# Reshaping a minibinder for a Lentinula MAT1 protein

The binder covers a surface of short helices and loops, where aromatic and aliphatic side chains lie among polar ones. It belongs to the Cdk-activating kinase assembly factor MAT1 centre domain-containing protein from Lentinula, possibly shown here as a single domain.

Target: MANRLEFDPALMPCPDFTDEFYAALRNSLIIDPNHARISDNQEAANQFKEQWKVVNTRLREQYHTQVLADQEEADQRRAEAEELQKQRDSEDRERLLEQAREVEKKRIPVYSFVAGQGAHRKPLRIHPYAEKLMLARKYRLRNEPKRC

Starting binder, 94 residues: DLFRRFFFPLLMAISVIKEMGNDDAAEVLEKILELFFSDDDDDPDDVKKKKKEIKKFLKQLMQMLTDLEEDSGGGGSETLTLVYYIAKFAYDKL

Backbone model:
């Protein structure tokens, strides 16, 4: 990207090349023996004005292309940030699922002896300590995620 | 104030030279504009040094434009003539 514009060329007014300040500039064009014959101050000013119009038009196109490219880059950065956030949320969800799996794994060995006879059901004798643990974890998960 | 009156003509010259694909002349023009934008002109000695440096680059630019006109053949000679006279105008006014 070699030509980056730092200002909006649509905001640049055309100079008044008939102004006395530019009189020497106009005279340079008028006395030039190698240029198309221009003997009038108004025609000399018109030449610079026409060149200004050509240049300003091209600069406006360049600026418009630059603005679109900048917006596309910003949109890409926003999309990348959103994807990274989705990845972090997914990793957090996986961590929570692994914690739940570890809890279930410890519980299953305690009860798998009893539950291994599924057709011949024993009374639901949940150990009082296991019941307390289940209630404590339920309350802890409900209260812990919202920190104040 | 004098800077504001030269700003657009010089910017027009940069655009023309860059369109013609001459990176060396465009670099010289960008250095001239950098000097115009560099600082407020509070110290008369700094202003004098800035003007001298700008005139040095303007003279270099006029020489490069003369060389380009000899090489280009004619297709861009009207445009180069306008750019040359803008550079000479700035040189003489500073």
């Amino acid at each position: 990207m070699a030509n980056r514009l730092e200002f909006d060329p649509a905001l640049m007014p055309c100079p008044d090349f008939t102004d006395e300040f530019y009189a020497a500039l106009r005279n340079s064009l008028i006395i030039d023996p190698n240029h198309a014959r221009i003997s009038d101050n108004q025609e000399a000013a018109n030449q610079f004005k026409e060149q200004w119009k050509v240049v300003n038009t091209r600069l406006r196109e360049q600026y418009h292309t630059q603005v679109l490219a900048d917006q596309e880059e910003a949109d890409q950065r926003r999309a990348e940030a959103e994807e990274l956030q989705k990845q972090r949320d997914s990793e957090d969800r996986e961590r929570l699922l692994e914690q739940a799996r570890e809890v279930e794994k410890k519980r299953i060995p305690v009860y798998s002896f009893v539950a291994g006879q599924g057709a011949h059901r024993k009374p639901l004798r949940i150990h009082p300590y296991a019941e307390k643990l289940m209630l404590a974890r339920k309350y802890r998960l409900r209260n812990e995620p919202k920190r104040c | 104030d004098l800077f504001r009156r030269f700003f657009f003509p010089l910017l027009m010259a940069i655009s023309v030279i860059k369109e013609m694909g001459n990176d060396d002349a465009a670099e010289v023009l960008e250095k001239i504009l950098e000097l115009f934008f560099s600082d407020d002109d509070d110290d008369p000695d700094d202003v004098k040094k800035k003007k001298k440096e700008i005139k040095k680059f303007l003279k270099q630019l006029m020489q490069m434009l003369t060389d380009l006109e000899e090489d280009s053949g004619g297709g861009g000679s009207e445009t180069l003539t306008l750019v040359y006279y803008i550079a000479k105008f700035a040189y003489d006014k500073l």

All structures and binding outcomes here are computed, and none is measured. Each design edits the incumbent, the best binder so far, and replaces it only by improving on it.

## F6V/E19Q/E78S

Q: The binder's Phe6 touches target Phe21, its Glu19 forms a salt bridge with target Arg58, and its Glu78 touches target His35. With F6V/E19Q/E78S, does the predicted hold change?

A: Not really, so the incumbent stays. Val6 still reaches Phe21, Gln19 hydrogen-bonds to Arg58, and Ser78 only grazes His35. The salt bridge appears replaceable.

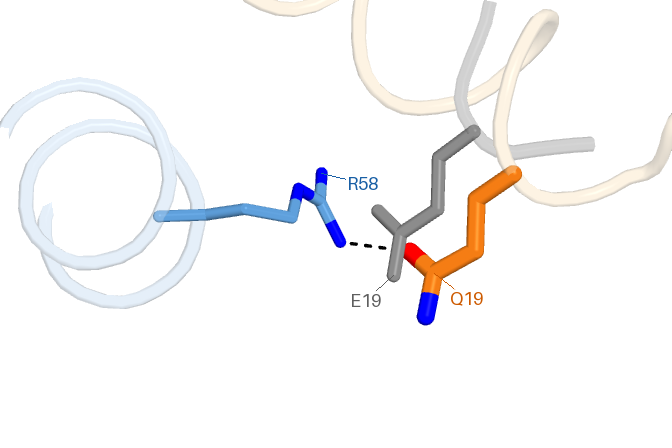
E19Q beside target Arg58, with the old side chain gray, the new one orange and target residues blue. Here and below, any dashes link polar atoms that lie close in one sampled model; the description keeps to bonds found in a majority of the models.

## Y85R/F89Y

Q: In helix 4, binder Tyr85 lies against target Ser28 and Leu29 and hydrogen-bonds to Asp32. Binder Phe89 nestles among target Phe21, Tyr22, Ala24 and Leu25. Which way would Y85R/F89Y move predicted binding?

A: Sharply downward, and the edits are dropped. No reliable bound arrangement emerges. Added polarity may suit this greasy patch poorly, though either edit could be responsible.

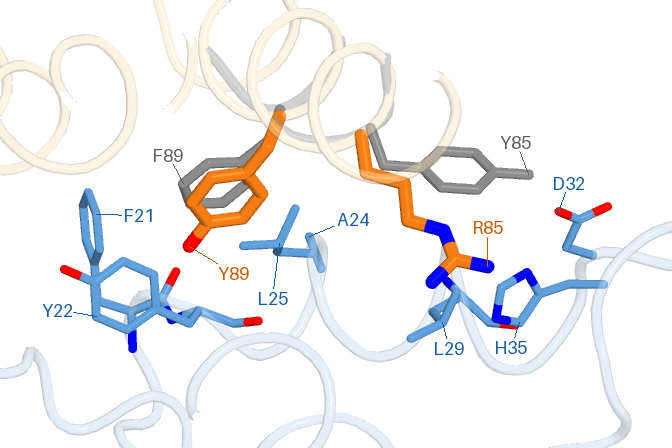
Y85R/F89Y laid onto the earlier pose, with target Phe21, Tyr22, Leu25, Leu29 and Asp32.

## R5N/F7L/K93E

Q: Binder Arg5 touches target Phe21 and makes a backbone hydrogen bond with Tyr22. Binder Phe7 and Lys93 skim target Met12 and Phe21, respectively. Is R5N/F7L/K93E predicted to bind more tightly?

A: No, about as tightly, so the incumbent stays. Asn5 keeps the old contacts, Leu7 meets target Met12, and Glu93 has no lasting partner. A backbone bond plausibly tolerates a new side chain.

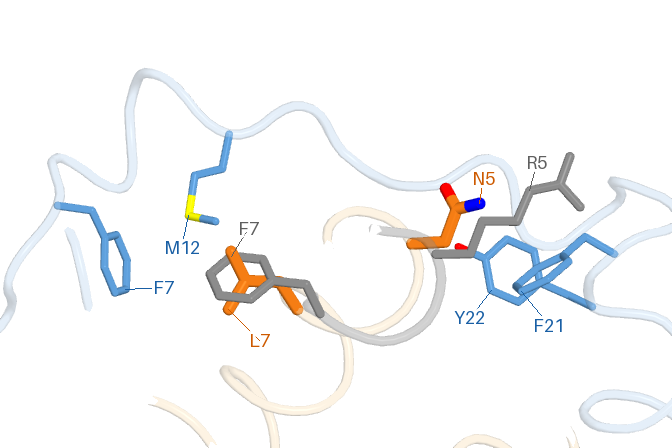
R5N/F7L with target Phe7, Met12, Phe21 and Tyr22.

## F7L/F8A/I86F

Q: Binder Phe7 skims target Met12, binder Phe8 covers target Met12 and Pro15, and binder Ile86 touches target Phe48. Is F7L/F8A/I86F likely to make the binder stickier?

A: No, predicted binding is about unchanged, and nothing is kept. Leu7 loses touch, Ala8 meets target Pro15 and Trp52, and Phe86 merely brushes target Leu25. Position 8 seems not to need a large ring.

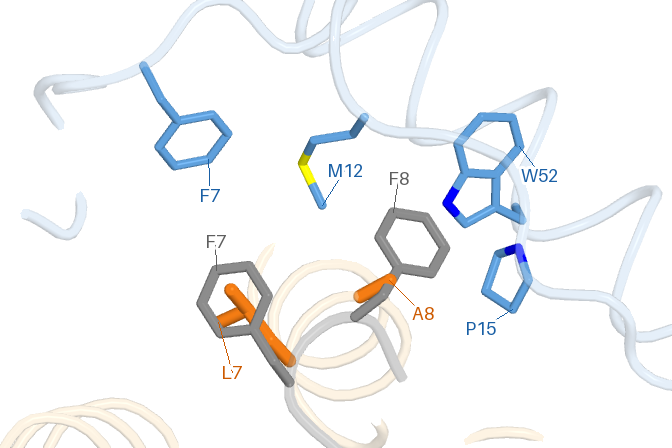
F7L/F8A with target Phe7, Met12, Pro15 and Trp52.

## M12L/F89R

Q: Binder Met12 rests on target Gln51, Trp52 and Val55, while binder Phe89 occupies the target's Phe21 patch. True or false: M12L/F89R would outperform the incumbent in predicted binding.

A: False, it falls far short and is discarded. The model finds no dependable placement. Burying arginine's charge is probably costly, but branched leucine might also fit worse than flexible methionine.

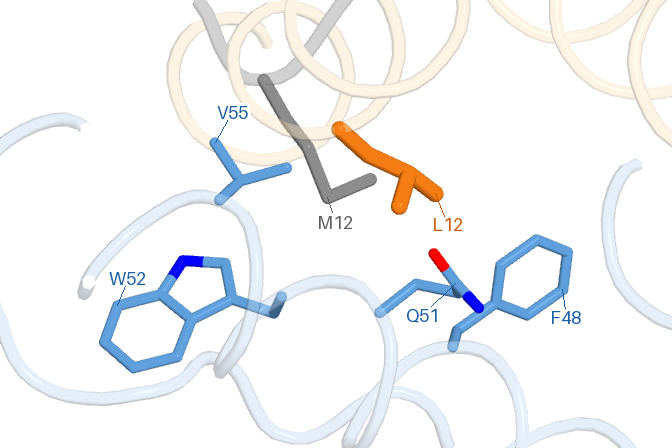
M12L with target Phe48, Gln51, Trp52 and Val55.

## S15D/E19H

Q: Binder Ser15 touches target Leu59, and binder Glu19 pairs with target Arg58. Does S15D/E19H weaken predicted binding?

A: No, it strengthens it and becomes the incumbent. Asp15 touches target Val55 and takes over the salt bridge, while His19 lies against Arg58. Binder Val16 also gains target Gln51. The acid may be better placed one helical turn earlier, though neither edit is tested alone.

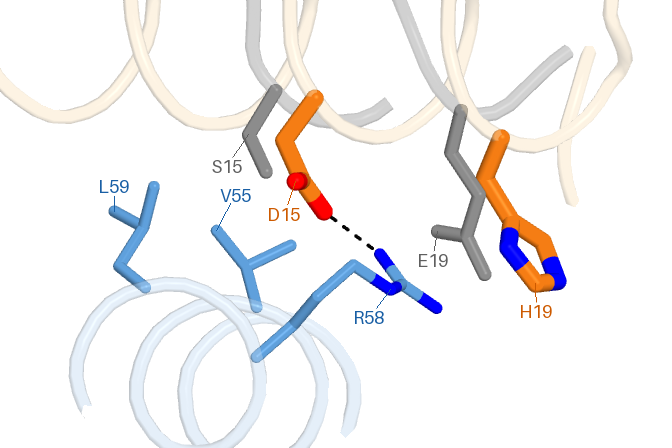
S15D/E19H with target Val55, Arg58 and Leu59.

## V16I

Q: Binder Val16 touches target Gln51. If we swap in V16I, does the modelled hold differ?

A: Not really, and valine stays. Ile16 meets the same residue, while binder Thr81 loses a hydrogen bond to target His35 and binder Ile86 leaves target Phe48. The extra carbon seems to add little.

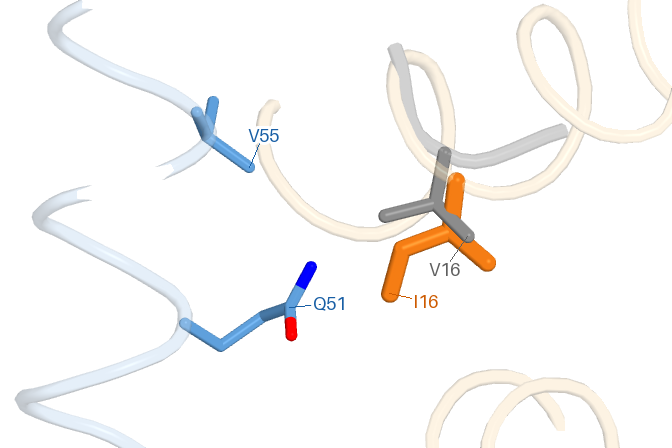
V16I with target Gln51 and Val55.

## F8P/L11V/S77K

Q: Binder Phe8 covers target Met12 and Pro15, binder Leu11 touches target Phe7, and binder Ser77 grazes target His35. If the incumbent acquires F8P/L11V/S77K, where does predicted binding go?

A: Upward, and all three edits carry forward. Pro8 sits against target Pro15 and Trp52, and binder Phe7 settles on target Met12. Val11 only brushes hydrophobic neighbours, and Lys77 skims target Asn34. Smaller side chains may seat helix 1 better, but the contacts offer no clear explanation.

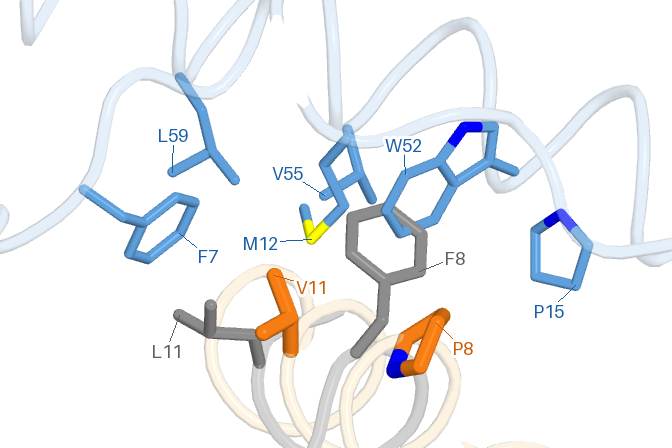
F8P/L11V with target Phe7, Met12, Pro15, Trp52, Val55 and Leu59.

## L82Y/F89I

Q: Binder Leu82 touches target Phe48 and Gln51, and binder Phe89 touches target Phe21, Tyr22 and Leu25. Is L82Y/F89I predicted to bind more tightly than the incumbent?

A: No, far less tightly, and it is set aside. No trustworthy complex emerges. Isoleucine is hydrophobic, so the patch may need phenylalanine's shape too, or Tyr82 may crowd its site.

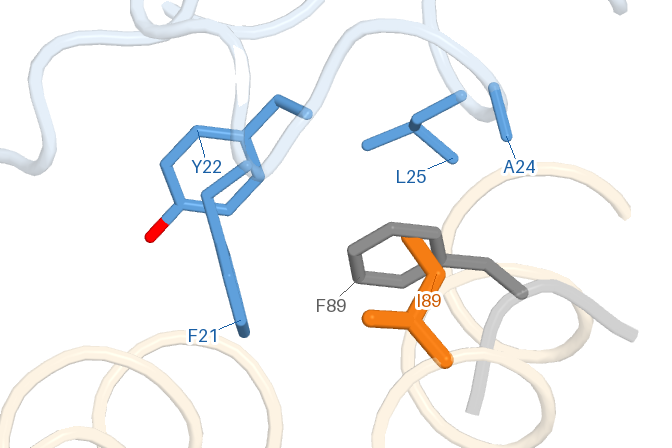
F89I with target Phe21, Tyr22, Ala24 and Leu25.

## P9L

Q: Binder Pro9 touches target Tyr22. Is P9L likely to make the binder stickier?

A: Yes, the model favors it, making it the incumbent. Leu9 keeps Tyr22 and adds target Phe17, although binder Arg5 loses its backbone bond. This lone edit probably fills the aromatic surface better, and it restores a backbone NH that may steady the helix.

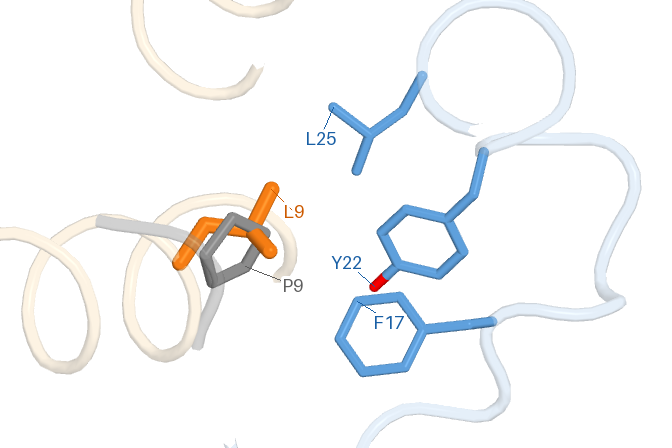
P9L with target Phe17, Tyr22 and Leu25.

## T79Q/Y85H

Q: Binder Thr79 grazes target Gln51, while binder Tyr85 touches target Ser28 and Leu29 and bonds to Asp32. True or false: T79Q/Y85H would improve predicted binding.

A: False, the two roughly tie, and the incumbent stays. Gln79 finds no stable partner. His85 loses Leu29 but keeps Ser28 and the Asp32 bond, suggesting that either ring can serve as the donor.

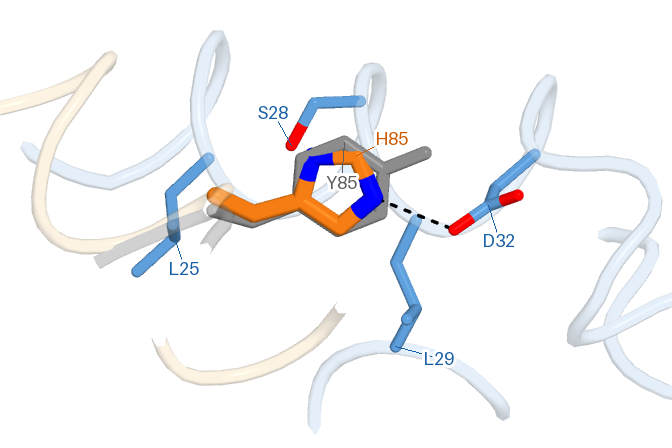
Y85H with target Leu25, Ser28, Leu29 and Asp32.

## V16I/G75E/Y85H

Q: Binder Val16 touches target Gln51, binder Gly75 has no lasting contact, and binder Tyr85 spans target Ser28, Leu29 and Asp32. Does V16I/G75E/Y85H weaken predicted binding?

A: No, it strengthens it, and all three edits are kept. Ile16 and His85 preserve the old contacts, and Glu75 makes none. Binder Glu69, Lys77 and Glu78 gain contacts with the target's Asn34–His35 loop. V16I and Y85H each appeared in ties, so Glu75 may help indirectly, or the combination may matter.

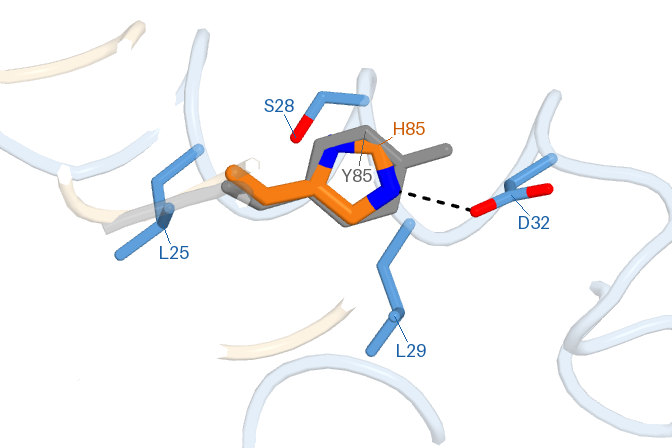
Y85H with target Leu25, Ser28, Leu29 and Asp32.

## F6Y/E78D

Q: Binder Phe6 touches target Phe21, and binder Glu78 lies against target His35 with a backbone hydrogen bond. With F6Y/E78D, does the predicted hold change?

A: Not really, so neither edit is kept. Tyr6 and Asp78 retain their partners. The backbone bond disappears, but binder His85 gains a bond to target Ser28, perhaps compensating.

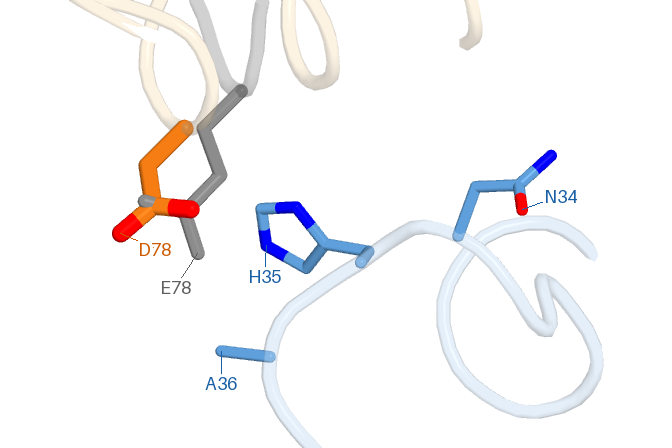
E78D with target Asn34, His35 and Ala36.

## L82M

Q: Binder Leu82 sits among target Leu29, Phe48 and Gln51. Which way would L82M move predicted binding?

A: It stays about flat, and leucine remains. Met82 trades Leu29 for target Gln47 and keeps the rest. Similar size and greasiness probably make the two interchangeable.

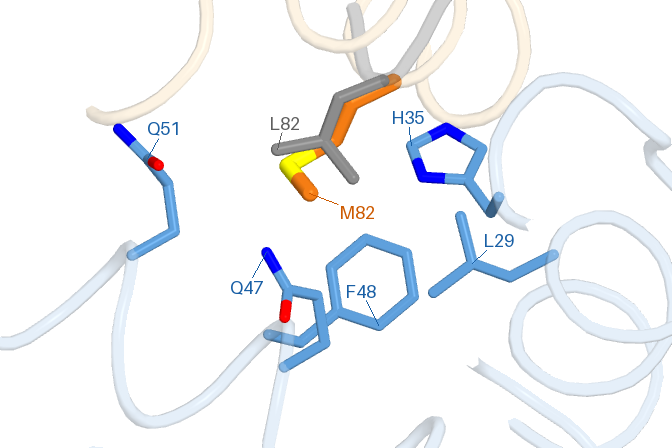
L82M with target Leu29, His35, Gln47, Phe48 and Gln51.

## L33Y/E78Q

Q: Binder Leu33, in helix 2, has no lasting target contact, and binder Glu78 rests on target His35. Is L33Y/E78Q predicted to bind more tightly?

A: Yes, and it becomes the incumbent. Tyr33 meets target Met1, as do binder Val11 and Glu30. Gln78 keeps His35 and adds a hydrogen bond to the backbone of target Asn34. Enclosing the target's N-terminus and supplying an amide donor could both contribute.

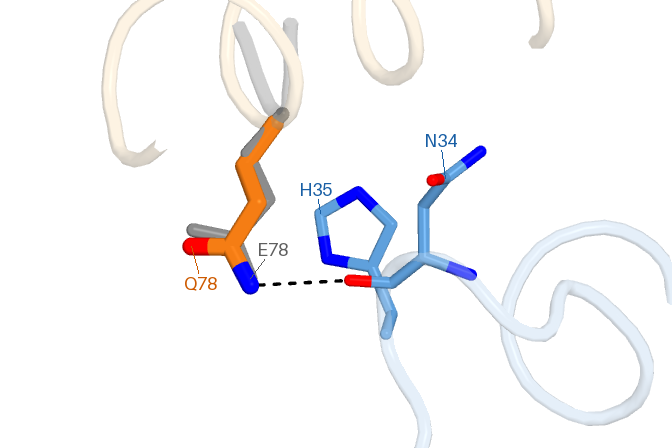
E78Q with target Asn34 and His35.

## Y33V/Q78E

Q: Binder Tyr33 touches target Met1, and binder Gln78 bonds to target Asn34 and His35. Is Y33V/Q78E likely to make the binder stickier?

A: No, predicted binding weakens, and the incumbent stays. Val33 loses Met1, as do binder Val11, Ile14 and Lys18. Glu78 gives up the Asn34 bond but gains a salt bridge with target Arg37, which apparently cannot offset the losses.

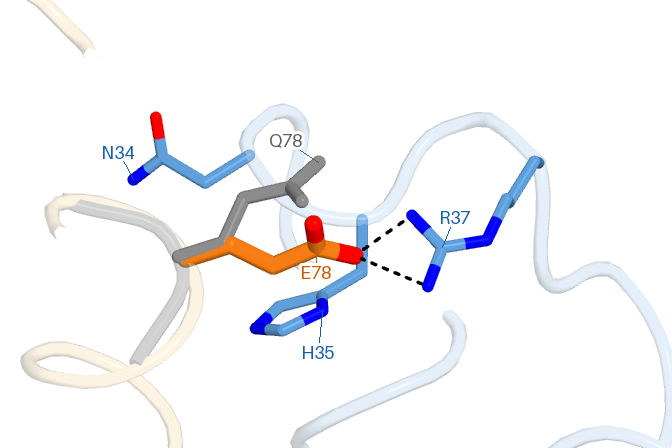
Q78E with target Asn34, His35 and Arg37.

## The resulting binder

The best design carries S15D/E19H, F8P/L11V/S77K, P9L, V16I/G75E/Y85H and L33Y/E78Q. It is predicted to bind far better than the start, with a confidently modelled interface.

Final sequence: DLFRRFFPLLVMAIDIIKHMGNDDAAEVLEKIYELFFSDDDDDPDDVKKKKKEIKKFLKQLMQMLTDLEEDSGGEGKQTLTLVYHIAKFAYDKL

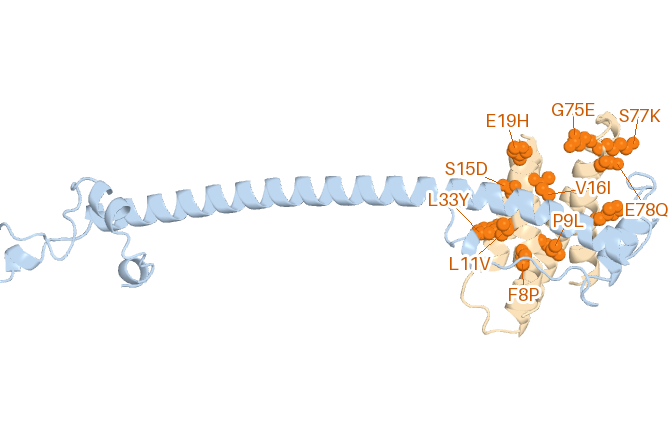
The final complex, with the target pale blue, the binder pale orange and changed side chains as orange spheres.

## What this target wants

The predictions favor a hydrophobic centre built from helices 1 and 4. Binder Phe89 and Leu9 cover the target's Phe21–Leu25 region, binder Met12 rests on target Trp52, and leucine or methionine at 82 meets target Phe48. Position 8 can be small.

Around that centre, they favor an acid at binder position 15 for target Arg58, and a hydrogen-bonding ring at 85 for target Asp32. Binder Tyr33 against target Met1 is favored together with Gln78 at the target's Asn34–His35 loop.

Above all, they argue against replacing binder Phe89. Every design that does so suffers a large predicted loss, although each carries a second edit, which leaves Arg85, Leu12 and Tyr82 under suspicion too.